Engineer: The target is diphthamide biosynthesis protein 4 from Schizosaccharomyces pombe: MNHYSVLNLKDGKTYTDDEIKEAYRKALLLFHPDKCKEKPSVVYTIDQVKEAYQVLSSEKDRQQYQIKQEEESSHYYSIVDLSEFEELDNGSYYYPCRCGDLGGYVVTEDDLENNRSVVPCMGCSLTIQVDYEIAESDS

The starting nanobody is: QLQLVESGGGLVQAGGSLRLSCTASGSTGSMGWFRQGPGKEREFVAVIARRSGNAYYVDSVKGRFTISRDNAKNTLYLQMNSLKSEDTAVYYCAAVEEGSPNKTYWGKGTRVTVSS

Computed backbone of the complex, before any changes:
Amino acid sequence: MNHYSVLNLKDGKTYTDDEIKEAYRKALLLFHPDKCKEKPSVVYTIDQVKEAYQVLSSEKDRQQYQIKQEEESSHYYSIVDLSEFEELDNGSYYYPCRCGDLGGYVVTEDDLENNRSVVPCMGCSLTIQVDYEIAESDS
Amino acid sequence: QLQLVESGGGLVQAGGSLRLSCTASGSTGSMGWFRQGPGKEREFVAVIARRSGNAYYVDSVKGRFTISRDNAKNTLYLQMNSLKSEDTAVYYCAAVEEGSPNKTYWGKGTRVTVSS
């Protein structure tokens, strides 16, 4: 759950204290149990709205939240050469993930044709960068 | 159809070493070790790719455990050094068939008990 989303704000933008306070006031009205609740497609509780404001209410607190979010959202990238992958009969390739999925990374011919080099594990959110070389000059 | 048989478990004092083996009934692709401690969910320990031999470990065992494989013998190993009481678990061998990562096969497990 992202606290900016609770206040109906876009993540990744810079906001002033006043903008956060106004978003908080609007969110309290939108999610108030005594007001019309059928309008929002996503419903948060008043307690969630209050918590989001506590976390985002000052620039210092916003900076701390951003640092924590960046730490929690860090992907661990490894670069793995395609030659290290196991080749399947259908022209696809696979490689194990450190999450324990023994075939967690799959690279298809379509991925290669579309130059897709960042591949997520099918069993978790970790990604790797697949490195491969185009044929040397001429063929 | 792939069958995996673990061996090498036992009772060992903290700080000691054990070597686990797992023999597969046929050619394997990726292989790994998992463990399940008392009252815990099964957790990943280490995995090794067939072609490259590259290995990956859970952080808690890095520098202490070494996974290796002998493809000619269809055998997977886990060298466990500097054992701690936290390493007490049933250790399971896991593998996929060579060329077919669709199904993971599991052994029955071998028990490792680390006494303090």
């Amino acid at each position: 759950m992202n606290h900016y989303s609770v206040l109906n704000l876009k993540d990744g933008k810079t906001y002033t204290d006043d903008e956060i306070k106004e978003a908080y006031r609007k969110a309290l009205l939108l999610f108030h149990p005594d007001k019309c609740k059928e309008k929002p497609s996503v419903v948060y509780t008043i307690d969630q709205v209050k918590e989001a404001y506590q976390v985002l209410s000052s620039e210092k607190d916003r900076q701390q939240y951003q640092i924590k979010q960046e730490e929690e959202s860090s992907h661990y990238y490894s670069i793995v050469d395609l030659s290290e992958f196991e080749e399947l009969d259908n022209g696809s390739y696979y490689y194990p993930c450190r999450c324990g999925d023994l075939g967690g990374y799959v690279v298809t011919e379509d991925d290669l044709e579309n130059n897709r080099s960042v591949v997520p594990c099918m069993g978790c959110s970790l990604t790797i960068q697949v490195d491969y070389e185009i044929a040397e000059s001429d063929s | 159809q792939l069958q995996l048989v673990e061996s090498g478990g036992g009772l060992v004092q903290a700080g000691g070493s054990l070597r686990l083996s797992c023999t597969a009934s046929g050619s394997t692709g990726s292989m790994g070790w998992f463990r399940q401690g008392p009252g815990k969910e099964r957790e990943f320990v280490a995995v090794i790719a067939r072609r490259s031999g590259n290995a990956y470990y859970v952080d808690s065992v890095k520098g202490r455990f070494t996974i290796s494989r002998d493809n000619a013998k269809n055998t997977l190993y886990l060298q466990m050094n500097s054992l701690k009481s936290e390493d007490t678990a049933v250790y399971y061998c896991a593998a996929v068939e060579e060329g077919s990562p669709n199904k993971t096969y599991w052994g029955k497990g071998t028990r490792v008990t680390v006494s303090s």

How does it sit?

Analyst: All structures and binding effects here come from computation rather than experiment. Numbering is sequential along each chain, without an antibody scheme.

The binder covers target strands and an adjoining loop. Its Arg50, Arg51 and Ser52 meet the acidic stretch around target Glu84 and Glu86, while its Asn54 and Tyr56 hydrogen-bond to target Tyr95. Binder Ser30 and Val47 rest against target Pro96 and Leu102, binder Phe34 and Phe44 lie around target Gly100, and binder Val96 and Pro101 touch target Tyr94. This design is our initial reference.

Engineer: The first round changes binder alanine 49 to phenylalanine and proline 101 to valine. The alanine contacts target Tyr95 and Pro96, the proline target Leu88 and Tyr94. What happens?

Analyst: It ranks about the same, so the reference stays. The pose shifts, with the new ring reaching target Phe85, Glu86 and Tyr94, and the valine adding target Gly103. Binder Ser30 loses its hold on target Leu102, which may offset those gains.

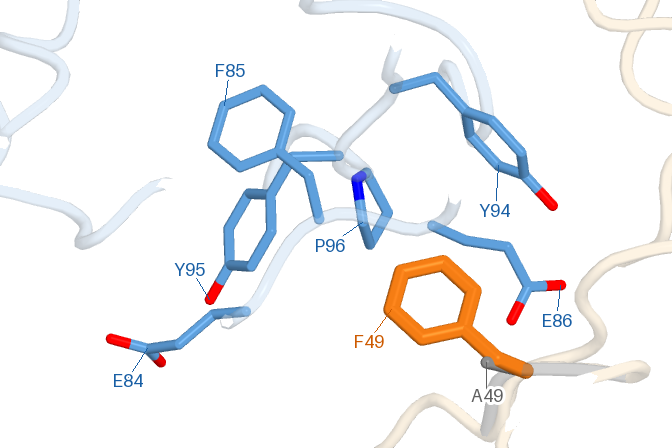
Alanine 49 to phenylalanine near target Phe85, Glu86 and Pro96, with the old side chain gray, the new orange and target residues blue. Dashes in these pictures mark polar contacts in a single prediction; the text follows the consensus of the predictions, so the two can differ.

Engineer: What about glycine 32 to arginine, glutamate 97 to tryptophan and glycine 99 to tryptophan? Between them, the originals only graze target Leu88, Tyr94 and Leu102.

Analyst: That ranks far worse, and no reliable pose emerges. Three bulky replacements may crowd the interface, but none can be singled out.

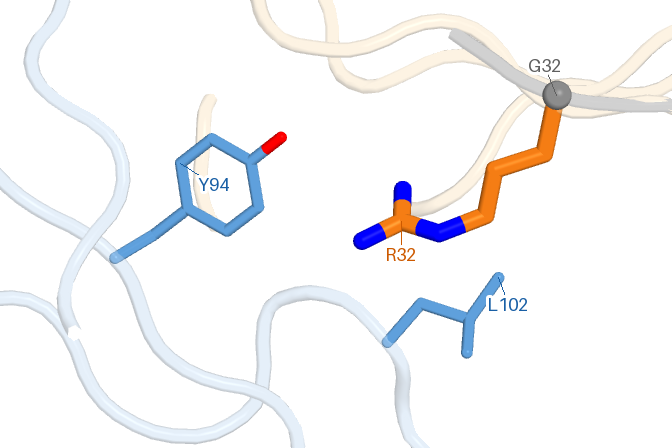
Glycine 32 to arginine, with target Tyr94 and Leu102.

Engineer: Next are glycine 29 to tryptophan, arginine 51 to asparagine and threonine 104 to isoleucine. The arginine hydrogen-bonds to target Ser83 and Glu86; the glycine brushes target Tyr94, the threonine target Leu102.

Analyst: Predicted affinity is far lower. The binder's placement is again uncertain, so contacts cannot explain why.

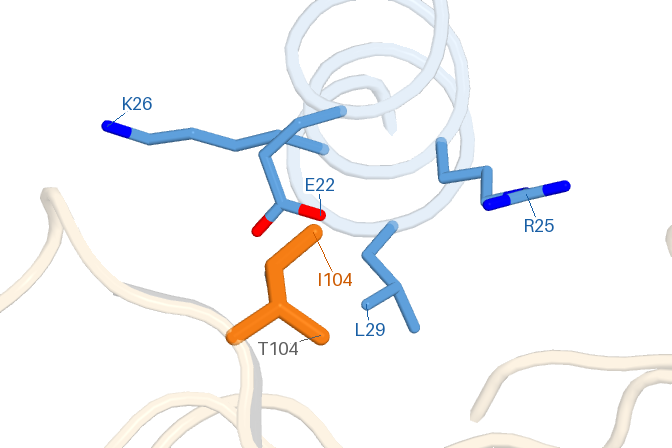
Threonine 104 to isoleucine, with target Glu22, Arg25, Lys26 and Leu29.

Engineer: And glutamate 98 to leucine alone? That binder glutamate has no consistent partner.

Analyst: It ranks higher and becomes the reference. The leucine only skims target Glu86 and Tyr94, but binder Arg50 gains a salt bridge to that same Glu86. Removing a negative charge beside an acidic patch probably eases repulsion.

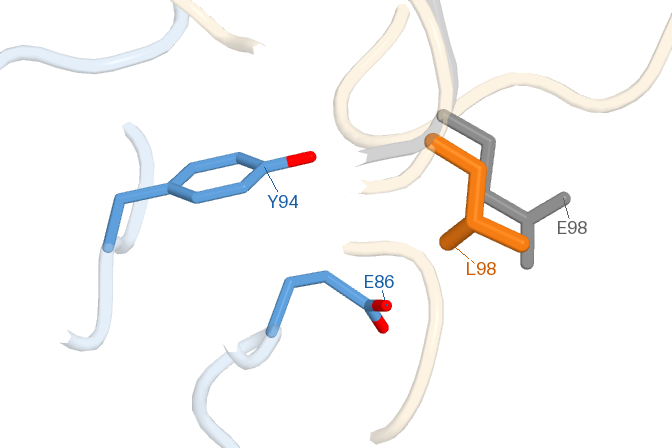
Glutamate 98 to leucine, with target Glu86 and Tyr94.

Engineer: Now glycine 29 to serine and serine 30 to proline. The glycine grazes target Tyr94; the serine touches target Pro96 and hydrogen-bonds to the backbone of target Leu102.

Analyst: The pair ranks far lower, with no dependable pose. Proline lacks both a hydroxyl and a backbone NH, and glycine permits unusual turns, so either mutation could disturb this loop.

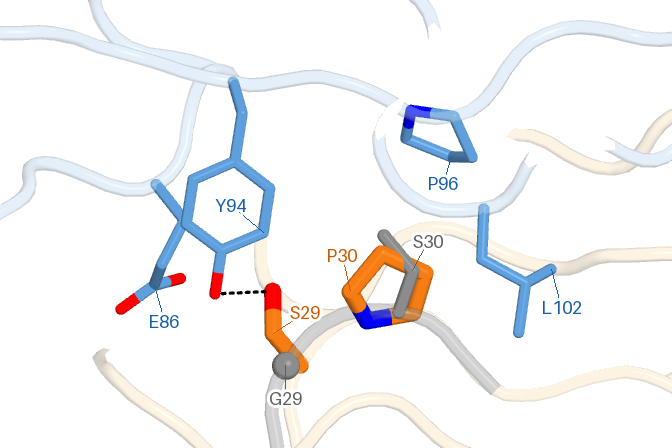
Serine 30 to proline and glycine 29 to serine, with target Tyr94, Pro96 and Leu102.

Engineer: How about arginine 50 to asparagine, arginine 51 to lysine and alanine 95 to isoleucine? The first forms the salt bridge, the second now lies against target Glu84 and Glu86, and the third brushes target Leu102.

Analyst: It is far inferior by the score. The asparagine hydrogen-bonds to target Glu86, the lysine to target Ser83 and Glu86, and the isoleucine adds little. Losing both the salt bridge and binder Ser30's bond to target Leu102 may account for the drop.

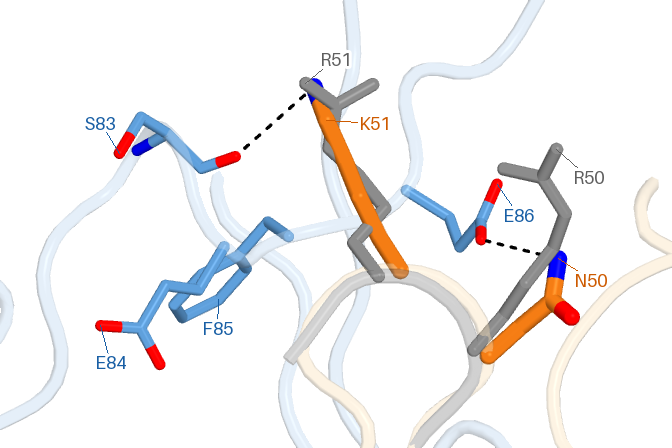
Arginine 51 to lysine and arginine 50 to asparagine, with target Ser83 through Glu86.

Engineer: Take asparagine 54 to tyrosine, tyrosine 56 to methionine and leucine 98 to valine. The first two hydrogen-bond to target Tyr95, the asparagine also to target Glu84; the leucine skims target Glu86 and Tyr94.

Analyst: This ranks far worse. The new tyrosine merely rests on target Tyr95, and the methionine lies along target Pro96 through Arg98. The valine's backbone bonds to target Tyr94, but the lost side-chain hydrogen bonds and binder Arg50's lost salt bridge likely outweigh that.

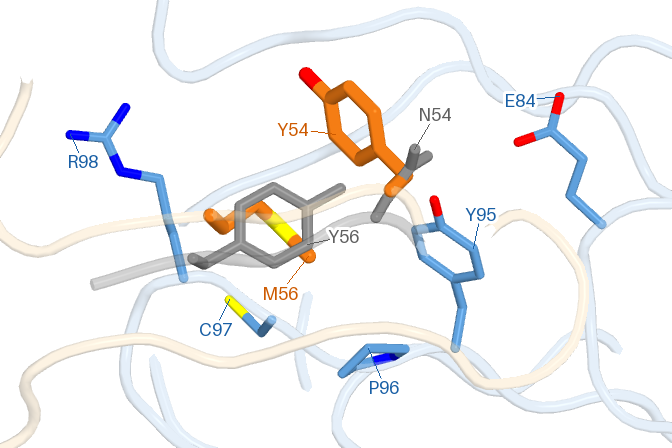
Tyrosine 56 to methionine and asparagine 54 to tyrosine, with target Glu84, Tyr95 and Arg98.

Engineer: What does alanine 49 to phenylalanine do by itself? The alanine still sits on target Tyr95 and Pro96.

Analyst: Predicted affinity is lower. The ring adds target Phe85 and Glu86, but the binder shifts and its Ser30 leaves target Pro96 and Leu102. The bulk seems to win contacts at the expense of others.

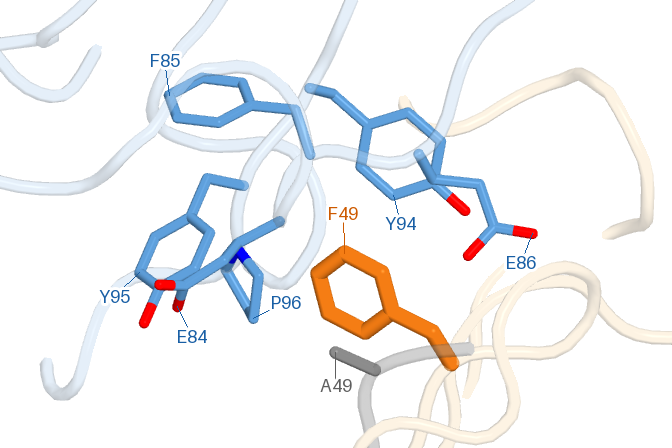
Alanine 49 to phenylalanine, with target Phe85, Glu86, Tyr95 and Pro96.

Engineer: And arginine 50 to tyrosine, at the salt bridge to target Glu86?

Analyst: It ranks lower. Tyrosine still touches that glutamate but cannot pair with its charge, and binder Ser30 again releases target Leu102. This single mutation suggests that packing alone cannot replace the arginine.

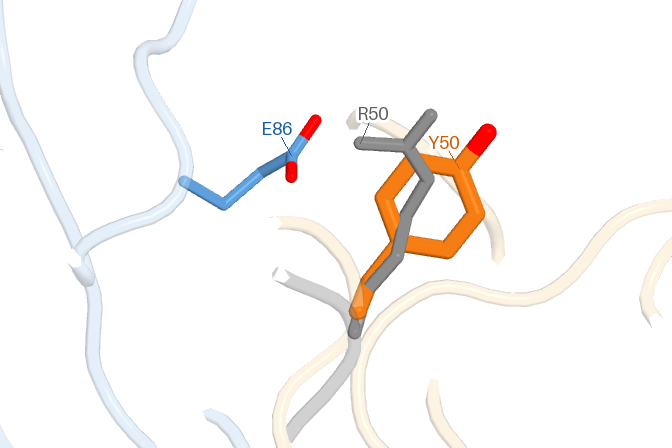
Arginine 50 to tyrosine, with target Glu86.

Engineer: Then comes glycine 32 to serine with proline 101 to methionine. The glycine grazes target Leu102; the proline contacts target Leu88 and Tyr94.

Analyst: The ranking hardly moves, and neither is kept. Both new side chains press against target Leu102, and the methionine retains the proline's partners. Binder Val47 and Val96 lose some packing, perhaps cancelling the benefit.

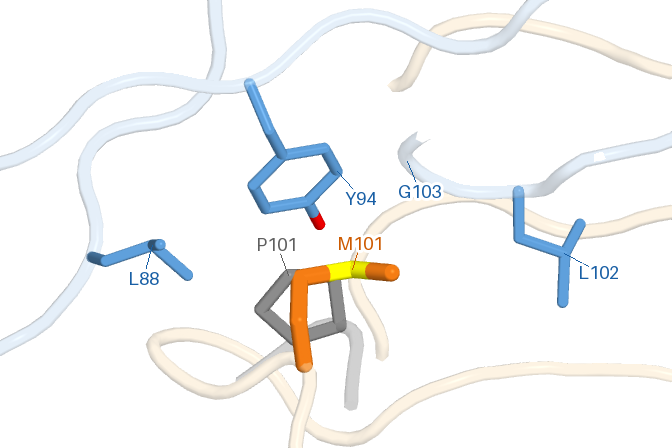
Proline 101 to methionine, with target Leu88, Tyr94, Leu102 and Gly103.

Engineer: What of alanine 95 to isoleucine and leucine 98 to tyrosine? The alanine lightly touches target Leu102, the leucine target Glu86 and Tyr94.

Analyst: That design ranks far lower and has no trustworthy placement. Both side chains grow, so crowding is possible, though no contacts confirm it.

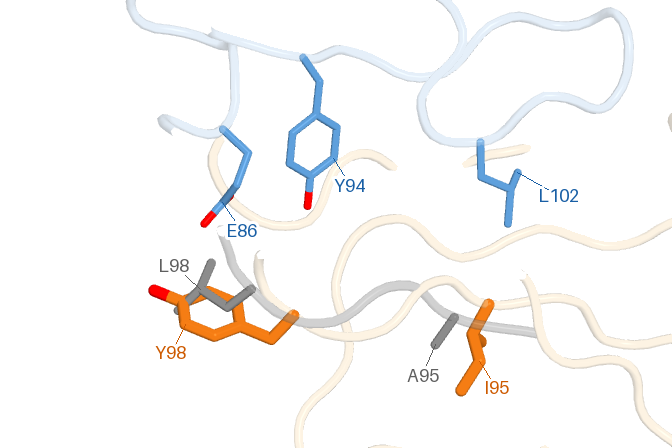
Leucine 98 to tyrosine and alanine 95 to isoleucine, with target Glu86, Tyr94 and Leu102.

Engineer: This round has arginine 51 to lysine and valine 96 to isoleucine. The arginine meets target Glu84 and Glu86, the valine target Tyr94 and Leu102.

Analyst: It is superior by the score, and both mutations join the reference. The lysine touches target Glu84 and hydrogen-bonds to the backbone of target Phe85, while the isoleucine keeps the valine's partners. Either a better-placed positive charge or fuller hydrophobic packing could be responsible.

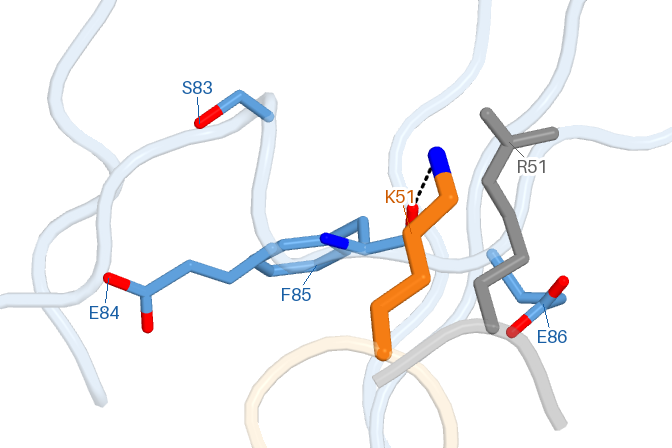
Arginine 51 to lysine, with target Ser83 through Glu86.

Engineer: Now alanine 49 to isoleucine and lysine 51 to leucine. The alanine rests on target Tyr95 and Pro96, and the lysine has the contacts you just described.

Analyst: Predicted affinity is much lower. The isoleucine keeps the same neighbors, but the leucine only brushes target Ser83, Phe85 and Glu86. An uncharged, greasy side chain probably suits that acidic stretch poorly; binder Ser30 also loses target Leu102.

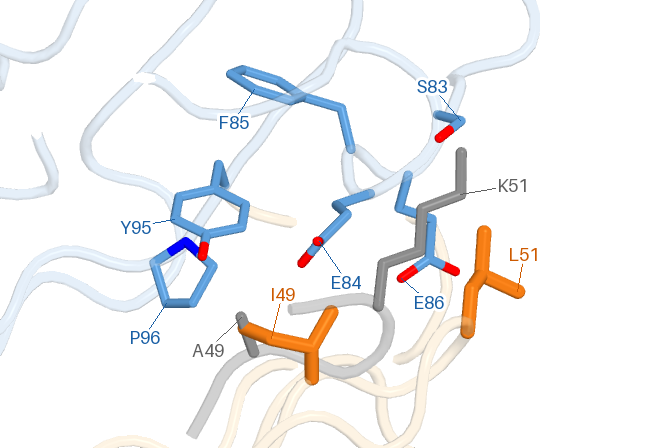
Alanine 49 to isoleucine and lysine 51 to leucine, with target Ser83 through Glu86, Tyr95 and Pro96.

Engineer: How do glycine 99 to tyrosine, serine 100 to asparagine and threonine 104 to valine fare? The glycine skims target Leu88 and Tyr94, the serine target Leu88, the threonine target Leu102.

Analyst: Together they rank better and are carried forward. The tyrosine grazes target Glu87 and Leu88, the valine grazes target Leu102, and the asparagine has no lasting contact. Binder Leu98 gains a backbone hydrogen bond to target Tyr94, so the benefit may come through loop shape.

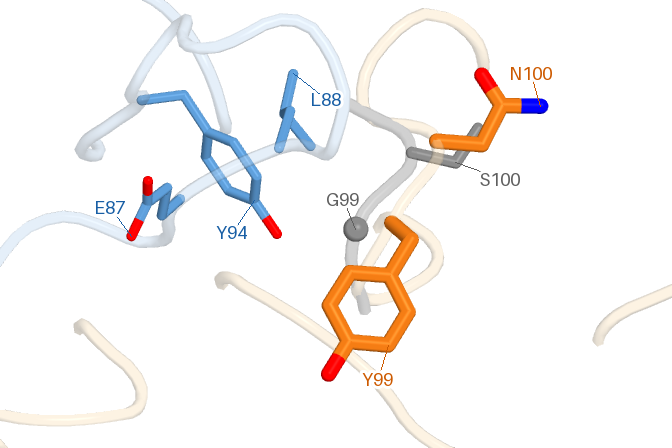
Glycine 99 to tyrosine and serine 100 to asparagine, with target Glu87, Leu88 and Tyr94.

Engineer: Next, alanine 49 to tryptophan and asparagine 54 to tyrosine. The alanine touches target Tyr95 and Pro96; the asparagine bonds to target Glu84 and Tyr95.

Analyst: The result ranks far worse, without a convincing pose. Two large rings may simply not fit around target Tyr95.

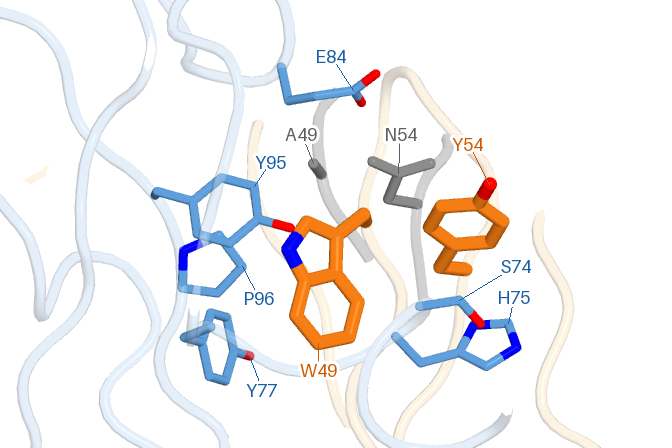
Alanine 49 to tryptophan and asparagine 54 to tyrosine, with target Glu84, Tyr95 and Pro96.

Engineer: And alanine 49 to isoleucine, alanine 94 to glutamate and proline 101 to phenylalanine? On the target, these respectively meet Tyr95 and Pro96, graze Leu102, and contact Leu88 and Tyr94.

Analyst: By the score, it is far inferior. The isoleucine keeps its partners, the phenylalanine adds target Val106, and the glutamate presses on target Leu102. The pose shifts and binder Ser30 loses its usual contacts. Placing a charge against leucine may contribute.

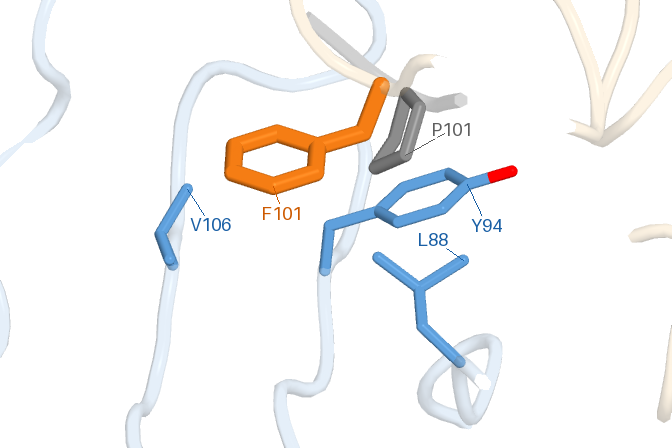
Proline 101 to phenylalanine, with target Leu88, Tyr94 and Val106.

Engineer: What about isoleucine 96 to valine with lysine 103 to tyrosine? The isoleucine lies against target Tyr94 and Leu102; the lysine has no regular partner.

Analyst: Predicted affinity is essentially unchanged, so the reference stands. The valine keeps both contacts and the tyrosine finds none. This hints that binder Lys51 mattered more than Ile96 earlier, though no round isolates it.

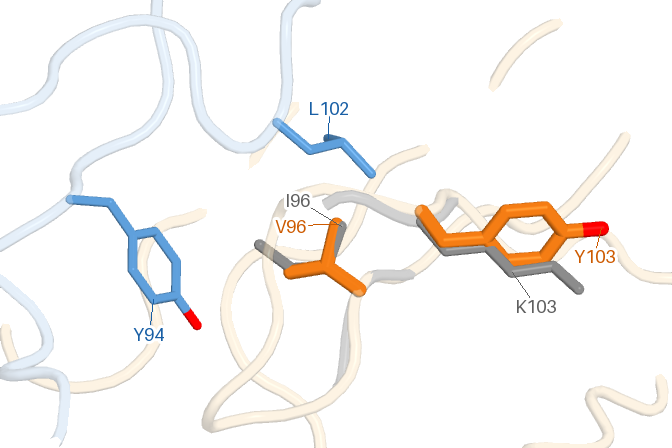
Isoleucine 96 to valine and lysine 103 to tyrosine, with target Tyr94 and Leu102.

Engineer: Consider lysine 51 to tyrosine and tyrosine 99 to histidine. The lysine touches target Glu84 and Glu86 and bonds to target Phe85; the old tyrosine brushes target Glu87 and Leu88.

Analyst: It ranks much lower. Binder Tyr51 holds only target Glu86, binder His99 makes only glancing contacts, and binder Arg50 loses its salt bridge. Weaker charge pairing is a plausible cause.

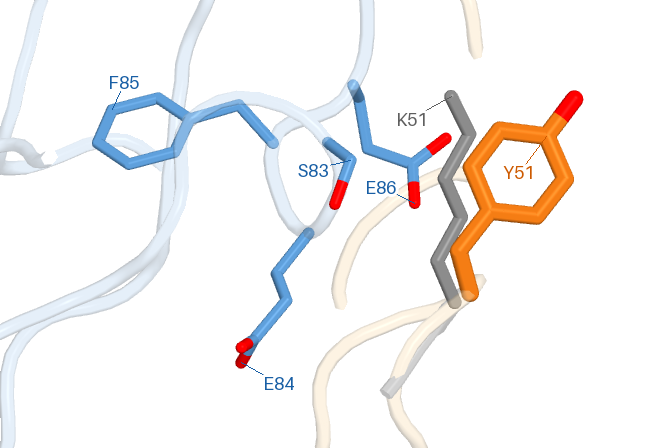
Lysine 51 to tyrosine, with target Ser83 through Glu86.

Engineer: Which design is best overall?

Analyst: The one combining arginine 51 to lysine, valine 96 to isoleucine, glutamate 98 to leucine, glycine 99 to tyrosine, serine 100 to asparagine and threonine 104 to valine. It ranks far higher than the start, with moderate confidence in its predicted interface: QLQLVESGGGLVQAGGSLRLSCTASGSTGSMGWFRQGPGKEREFVAVIARKSGNAYYVDSVKGRFTISRDNAKNTLYLQMNSLKSEDTAVYYCAAIELYNPNKVYWGKGTRVTVSS

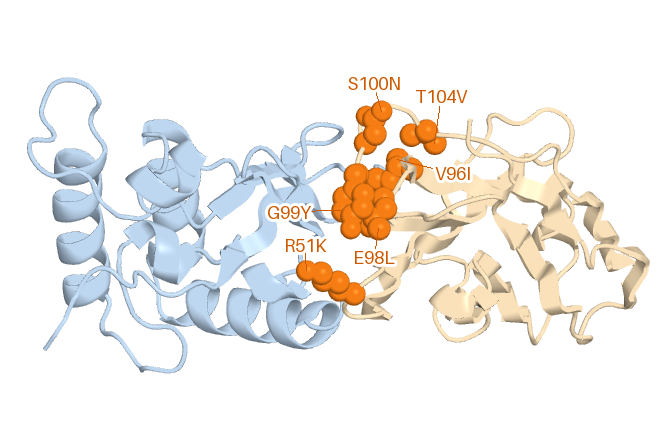
The whole final complex, with the target pale blue, the binder pale orange and mutated side chains as orange spheres.

Engineer: So what does this target want from a binder?

Analyst: The predictions favor positive charge facing target Glu84 and Glu86, supplied by binder Arg50 and Lys51, with leucine in place of glutamate at nearby binder position 98. They favor keeping binder Asn54 and Tyr56 as hydrogen-bond partners for target Tyr95, and binder Ser30 for the backbone of target Leu102. Designs that lose that serine bond rank level at best.

Hydrophobic packing supplies much of the rest. Binder Phe34, Phe44 and Val47, never varied, cover the target loop, while valine or isoleucine at binder position 96 joins Pro101 against target Tyr94.

Binder position 49 is best left small, since no design with a larger residue there ranks higher. The predictions also discourage neutral replacements at binder positions 50 and 51, and enlarging several closely facing side chains at once. Extra contacts offer little when they displace the existing polar ones.